# Helical minibinder variants against a cytochrome c family protein

The target is a cytochrome c family protein from Methylococcaceae.

Target sequence: MKHAALISMGLLFFATPAFAEENAAPQRREDVEQRRQELVPYNSAQALETFSKTVHGGVLHVVAKADNPEQVELIQSHLKKMAEEFRKGDFSSTMRMHGPDMPGLQQLKTAPADDIRYEYKPLPNGAQIHFSTEYPQYVQALHEWLDAQAKDHGNAQVPGHTEHHSGMSE

Starting binder sequence: MTFRENFPRIYLELMRAYEAIALERRADDPDMTDEEFEDLLDDYQALALAQAVREAAELEEAERR

Modelled complex:
């Protein structure tokens, strides 16, 4: 009954132009990039940072551009620490980089413990944090927050697989 | 020029191929849930990103030499 409606319709348009534009004002993007270079322990110019939406939340990926084990260790250590902070409701590092007024962030900060899962996973050349929740209001907050992050970083938000679910019928 | 231009193209090609494989696996496993299928797609996305980053970086390096 209720499951069929949720699967078939709402996911077709999520990878649309609003993300692909990445059009925070040029000065704001430059300011965020400068703060990123100061705040992360790895060389941000030699890493790709991407934000993807999924049906139940989203994924932050950070992948080194070159085979550099020291860079990879720094990426992994940093993202592991970030996931631990997020689980405690601590978004202070994100707020230092992007400011306190990010879309969706207030809902994420005040969500009850365990209503949103933040799962760290190492990757061959980097790391990821997977964001997931059973609650539609937190999916929406995660999507808004990830969109705003992608916009500020000037990195293309890569299409997640929320759009790709519709490809099952074709 | 080349990383920023090459990465999105390579990533999309890989994701399209991996989605086709995921669909085949789902067709072969009638008990696979929507959640399990999403988990499979998450894993394939991570693989596609890693491969696309490496290939785009290799192409950029080759142009510098």
């Amino acid at each position: 009954m209720k499951h069929a409606a949720l699967i078939s319709m709402g996911l077709l348009f999520f990878a649309t132009p609003a993300f692909a534009e990445e059009n925070a004002a040029p000065q704001r993007r430059e300011d965020v990039e400068q703060r990123r270079q100061e705040l992360v322990p790895y060389n941000s110019a030699q890493a790709l940072e991407t934000f993807s939406k999924t049906v139940h939340g989203g994924v932050l990926h950070v992948v080194a551009k070159a085979d550099n084990p020291e860079q990879v260790e720094l990426i992994q250590s940093h993202l592991k620490k970030m996931a631990e902070e997020f689980r405690k409701g601590d978004f202070s590092s994100t707020m230092r980089m992007h400011g306190p007024d990010m879309p969706g962030l207030q809902q994420l900060k005040t969500a009850p413990a365990d209503d949103i899962r933040y799962e760290y996973k190492p990757l061959p050349n980097g790391a990821q944090i997977h964001f997931s929740t059973e609650y539609p209001q937190y999916v929406q907050a995660l999507h808004e927050w990830l969109d705003a992050q992608a916009k500020d970083h000037g990195n293309a938000q890569v299409p997640g697989h929320t759009e790709h679910h519709s490809g099952m019928s074709e | 020029m080349t990383f920023r231009e090459n990465f999105p193209r390579i990533y999309l090609e890989l994701m399209r191929a991996y989605e086709a494989i995921a669909l085949e696996r789902r067709a072969d496993d009638p008990d696979m849930t929507d959640e399990e299928f999403e988990d499979l797609l998450d894993d394939y996305q991570a693989l596609a990103l890693a491969q696309a980053v490496r290939e785009a970086a290799e192409l950029e390096e080759a142009e510098r030499r």

Every structure and binding outcome described here is a prediction from a computed model of the interface, and none has been measured.

## Along the binder's two helices

The first candidate carries F to R at position 3, in helix 1, and D to Y at position 42, in helix 2. Its predicted binding is weaker than that of the starting design, which remains the incumbent, meaning the best design so far. Neither binder can be placed reliably on the target, so contacts cannot explain the loss. One mutation trades an aromatic ring for a charge and the other does the reverse, and their effects cannot be separated.

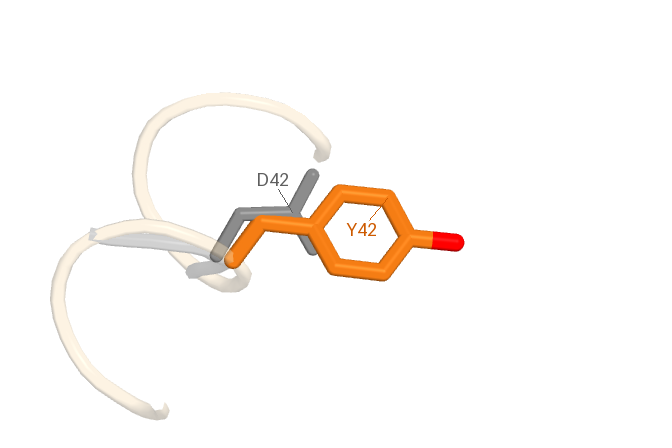
D to Y at position 42, with the old binder laid onto the new pose, the old side chain gray and the new one orange; target residues, blue in the close-ups, are too distant to be drawn. Throughout, dashed lines are the polar contacts of just the one model drawn; a bond that most other predictions lack is treated as absent in the text.

Following a lone mutation of F to E at position 3, predicted binding is reduced, and the incumbent stays. The pose is again uncertain. Both candidates that put a charge here fare worse, whatever its sign, which suggests that the hydrophobic ring is useful, although only this candidate isolates the position.

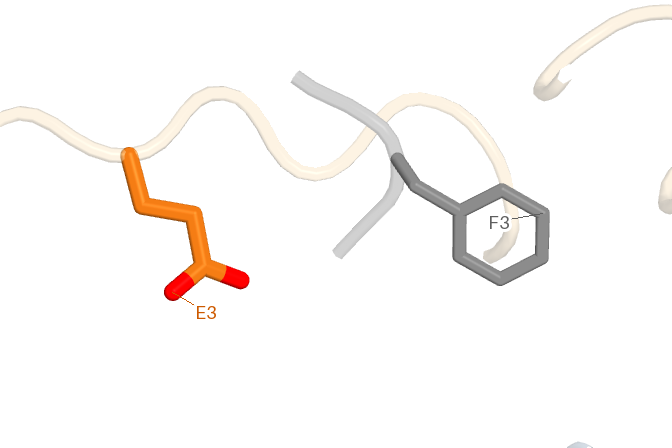
F to E at position 3, with the old binder laid onto the new pose and no target residue near enough to be drawn.

The variant with R to M at position 26, in helix 1, roughly keeps its predicted affinity and is not carried forward. Methionine preserves a long, flexible side chain while removing the positive charge, but the binder still has no dependable placement.

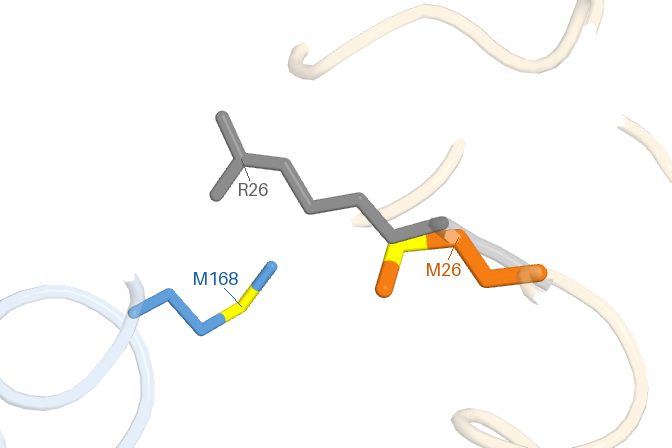
R to M at position 26, shown with target M168.

With E to M at position 38, in helix 2, the modelled grip on the target neither tightens nor loosens appreciably, so E38 stays. Both poses are unreliable, and the tie therefore says little about what this acid might contribute to a well-defined interface.

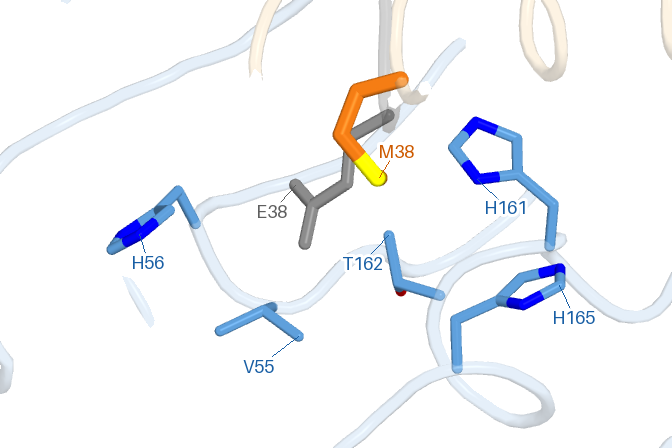
E to M at position 38, shown with target V55, H56, H161, T162 and H165.

The next candidate assessed has R to H at position 26, and its predicted binding is about level with the incumbent's. There are still no trustworthy contacts to compare. Arginine, methionine and histidine differ in shape and charge yet fare alike, which suggests that this position matters little in the starting design. R26 is retained.

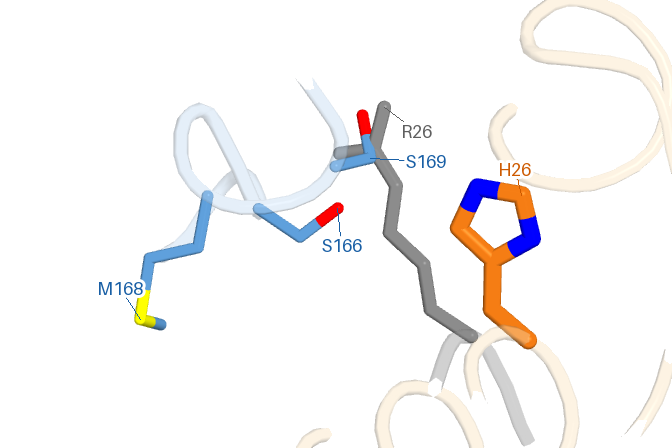
R to H at position 26, shown with target S166, M168 and S169.

## The middle of helix 2

Following R to Q at position 4 and A to D at position 46, predicted binding is enhanced, and this candidate becomes the incumbent. The binder now takes a defined position on the target. Its Q4, in helix 1, rests against target loop residue N155. Its D46 faces the target's strands, where it forms a hydrogen bond with H61, makes a salt bridge with K121 and lies against L123.

The methyl group of alanine can make neither polar interaction, whereas a carboxylate can accept a hydrogen bond from histidine while pairing with a positive lysine. That makes D46 a plausible anchor, but the mutations arrive together and neither can take sole credit.

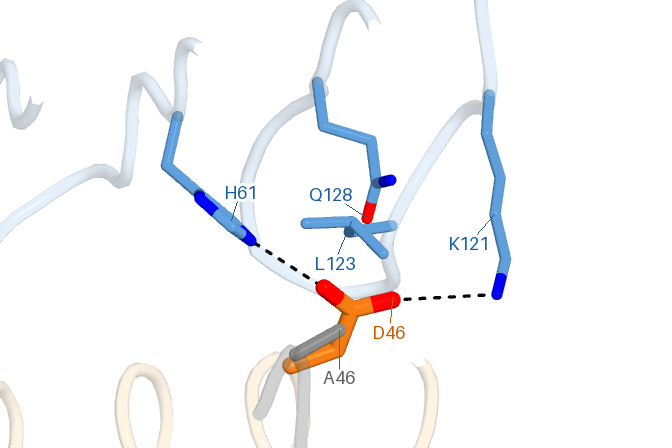
A to D at position 46, shown with target H61, K121, L123 and Q128.

The variant with A to Q at position 50 gains predicted affinity and takes over as incumbent. One helical turn beyond D46, the binder's A50 only grazes target N125. The longer glutamine reaches target V63 and L123 and forms a hydrogen bond with the backbone of N125. The gain probably comes from occupying space that alanine leaves empty, since glutamine offers methylene groups to nonpolar neighbours and ends in an amide that suits a polar edge.

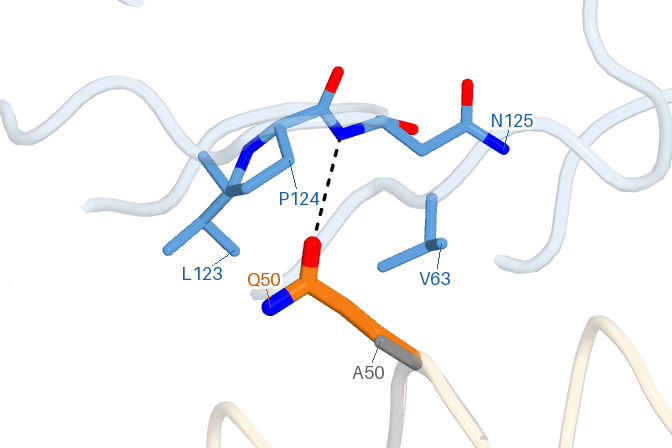
A to Q at position 50, shown with target V63, L123, P124 and N125.

With L to V at position 49, the modelled grip tightens, and the mutation joins the incumbent. The binder's L49 touches target H61 and V158, while V49 keeps only H61. The hydrogen bond from binder Q50 to the backbone of target N125 also disappears. These losses do not explain an improvement. A side chain that branches close to the backbone may sit more comfortably beside H61, but that is conjecture.

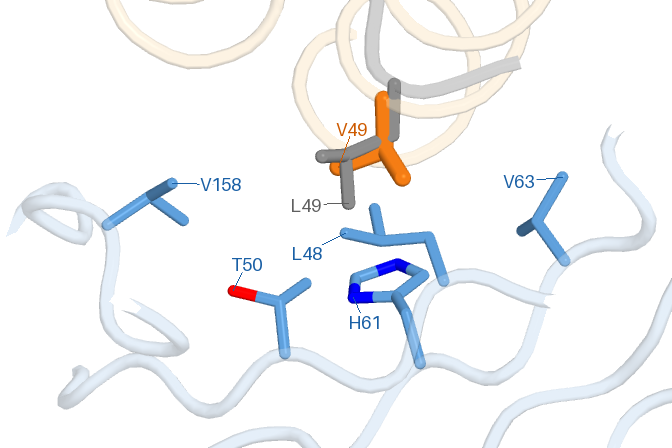
L to V at position 49, shown with target L48, T50, H61, V63 and V158.

A candidate combining D to H at position 46 with A to Q at position 57 is predicted to bind far more weakly than the incumbent, and neither mutation is kept. In the incumbent, D46 forms hydrogen bonds with target H61 and Q128, pairs with K121 and touches L123, while A57, further along helix 2, lies against target K65. With both replaced, the binder no longer has a reliable pose.

Histidine is bulkier than aspartate and lacks its negative charge, so disruption of this polar network is a likely cause. A larger side chain at position 57 could also contribute, and the pair does not distinguish these possibilities.

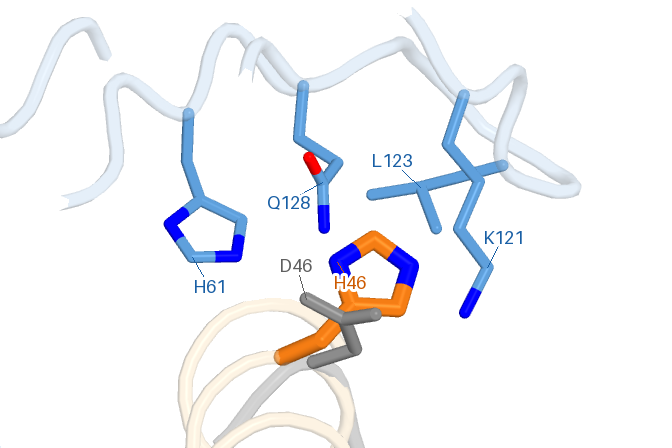
D to H at position 46, with the variant laid onto the earlier design's pose beside target H61, K121, L123 and Q128.

## The target's loops and the strand bearing H61

Following Y to F at position 11, in helix 1, predicted binding is reduced, so the incumbent keeps its tyrosine. Binder Y11 lies against target loop residues V158 and P159 and forms a hydrogen bond with the backbone of P159. Phenylalanine, which lacks only the hydroxyl, still touches V158 but loses both the bond and the packing at P159. The hydroxyl thus appears to hold the ring against this loop. Binder Q50 regains its bond to the backbone of target N125, evidently without making up the difference.

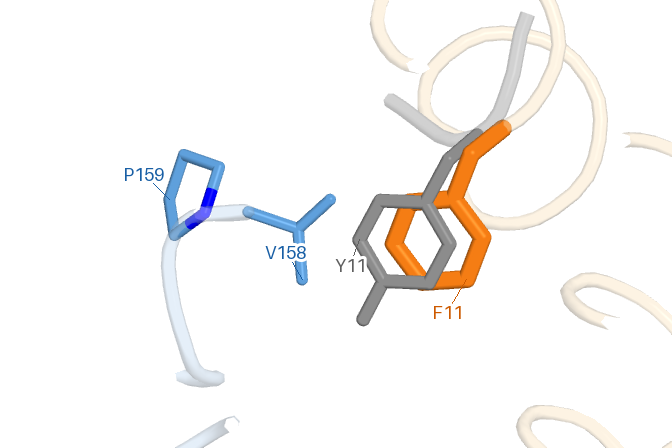
Y to F at position 11, shown with target V158 and P159.

The variant with Q to F at position 45, in helix 2, loses a great deal of predicted affinity and is set aside. Binder Q45 forms a hydrogen bond with target S52 and rests against H61. Phenylalanine spreads across target S52, V59, H61, G160 and H161 but cannot make that bond, and nearby binder D42 loses its hydrogen bond and packing with target H130. The likely reading is that a rigid ring deprives S52 of a polar partner and disturbs the neighbouring fit. Touching more of the target need not mean complementing it better.

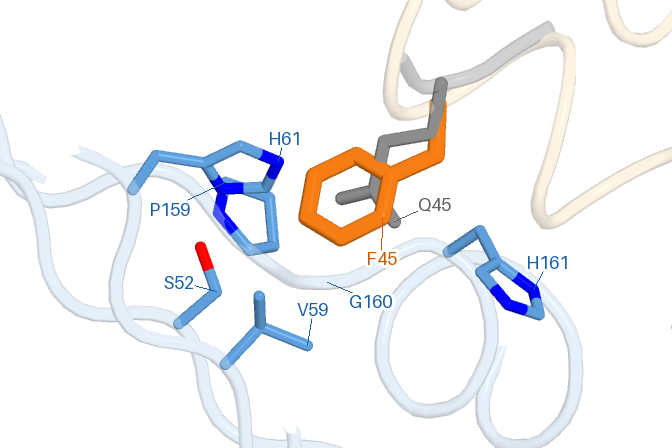
Q to F at position 45, with the old binder laid onto the new pose beside target S52, V59, H61, P159, G160 and H161.

With V to I at position 49, the modelled grip is about as firm as before, and V49 stays. Both side chains lie against target H61, and the extra carbon of isoleucine finds no new partner. Valine and isoleucine both branch at the beta carbon, whereas the less favored leucine branches further out. Together, the three suggest that shape matters more than size here.

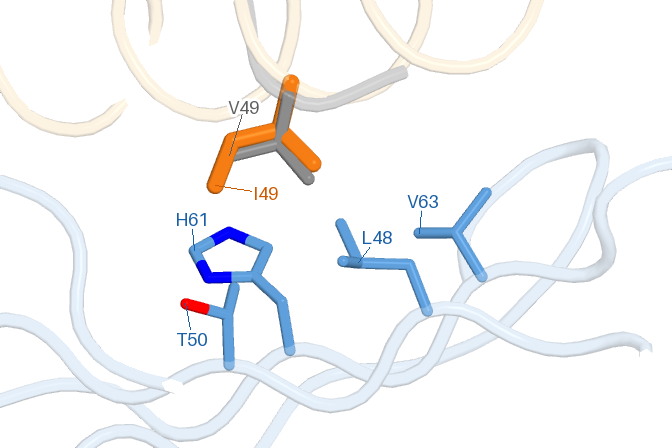
V to I at position 49, shown with target L48, T50, H61 and V63.

The candidate with E to R at position 38 is predicted to bind far more weakly than the incumbent, which is retained. Binder E38 rests against target loop residue V55 and forms a hydrogen bond with H56. Arginine gives up both interactions and merely brushes target H56 and H161.

A long, positive hydrogen-bond donor probably suits these histidines poorly compared with a carboxylate acceptor. Methionine makes little difference at this position in the starting design, so the penalty may reflect arginine itself, or the acid may matter only once the binder has a defined pose.

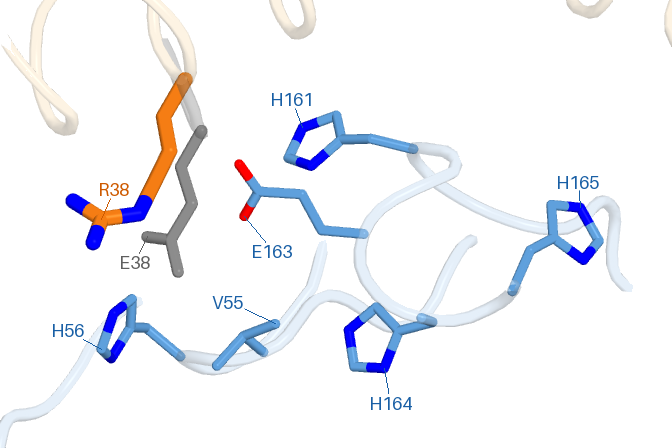
E to R at position 38, shown with target V55, H56, H161, E163, H164 and H165.

## Around target V158, N125 and H130

Following P to I at position 8, in helix 1, predicted binding is enhanced, and this candidate becomes the incumbent. Proline has no consistent contact with the target. Isoleucine lies against target V158, giving a nonpolar partner to a residue that binder Y11 also touches. Elsewhere, binder E60 gains a salt bridge with target K65. Replacing proline also restores a backbone amide hydrogen, which may steady the helix, so the benefit could combine direct packing with a small change in how the binder sits.

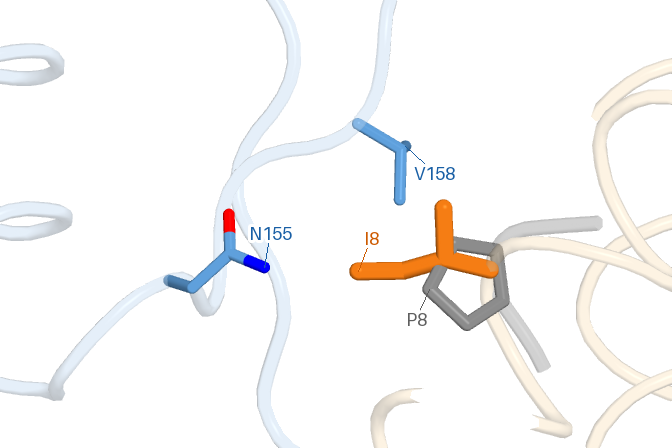
P to I at position 8, shown with target N155 and V158.

The variant with R to S at position 54, in helix 2, approximately keeps its predicted affinity, and the incumbent stands. Neither side chain maintains contact with the target, which probably explains why so large a change in length and charge has so little effect.

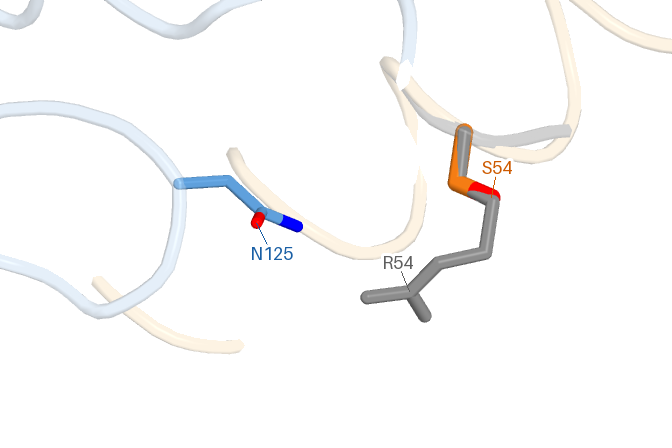
R to S at position 54, shown with target N125.

With D to H at position 42, the modelled grip is neither clearly tighter nor clearly looser, and D42 is kept. In this incumbent, the aspartate rests against target H130 and forms a hydrogen bond with target H161. Histidine preserves the packing but loses the bond, and binder D46 loses its bond to target Q128. The tie suggests that these particular bonds are dispensable, or that the ring's packing offsets their loss.

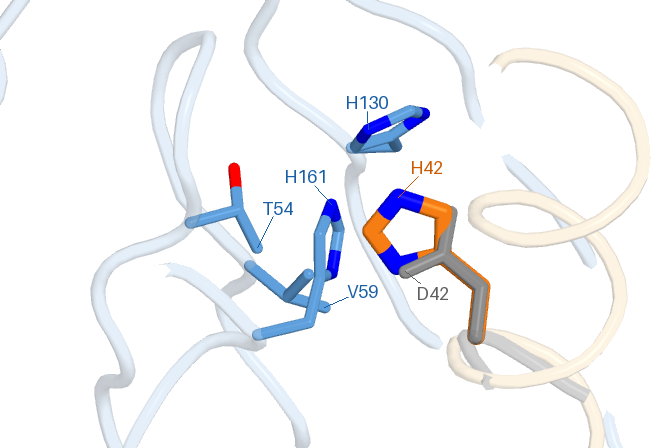
D to H at position 42, shown with target T54, V59, H130 and H161.

## The interface as a whole

The best design overall carries R to Q at position 4, P to I at position 8, A to D at position 46, L to V at position 49 and A to Q at position 50. Its predicted binding is far stronger than that of the starting design, and its interface is modelled with confidence.

Final binder sequence: MTFQENFIRIYLELMRAYEAIALERRADDPDMTDEEFEDLLDDYQDLAVQQAVREAAELEEAERR

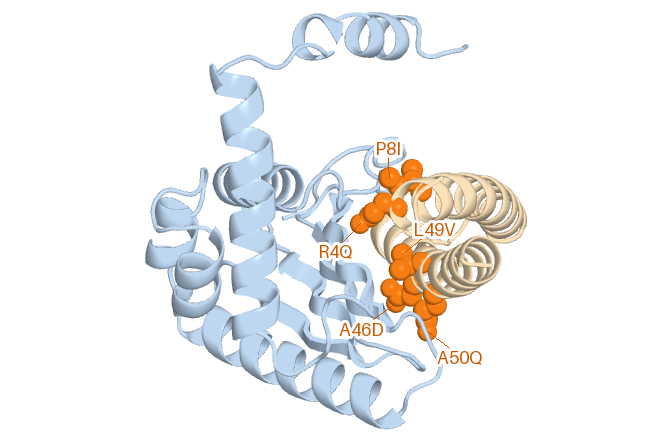
The whole final complex, with the target pale blue, the binder pale orange and the side chains that differ from the start as orange spheres.

The predictions favor a binder whose helix 2 presents acidic and polar groups to the target's strands and adjoining loops. Aspartate at position 46 serves target H61, K121 and Q128, with binder D43 also pairing with K121. Glutamine at position 45 serves target S52, and glutamate at position 38 serves target H56. Further along, the preference is for valine or isoleucine at position 49, against target H61, and for glutamine at position 50, reaching target V63 and L123. Binder V53, A57 and E60 meet target K65, although none is varied alone.

On helix 1, the predictions favor nonpolar packing: phenylalanine at position 3 against target L48 and K65, isoleucine at position 8 against target V158, and tyrosine at position 11, whose hydroxyl also reaches the backbone of target P159. Binder positions 26 and 54 appear tolerant of the mutations tried, and position 42 accepts histidine.

The predictions argue against a charge at position 3, proline at position 8, loss of the hydroxyl at position 11 and leucine at position 49. They argue most strongly against arginine at position 38, phenylalanine at position 45, and the combination of histidine at position 46 with glutamine at position 57.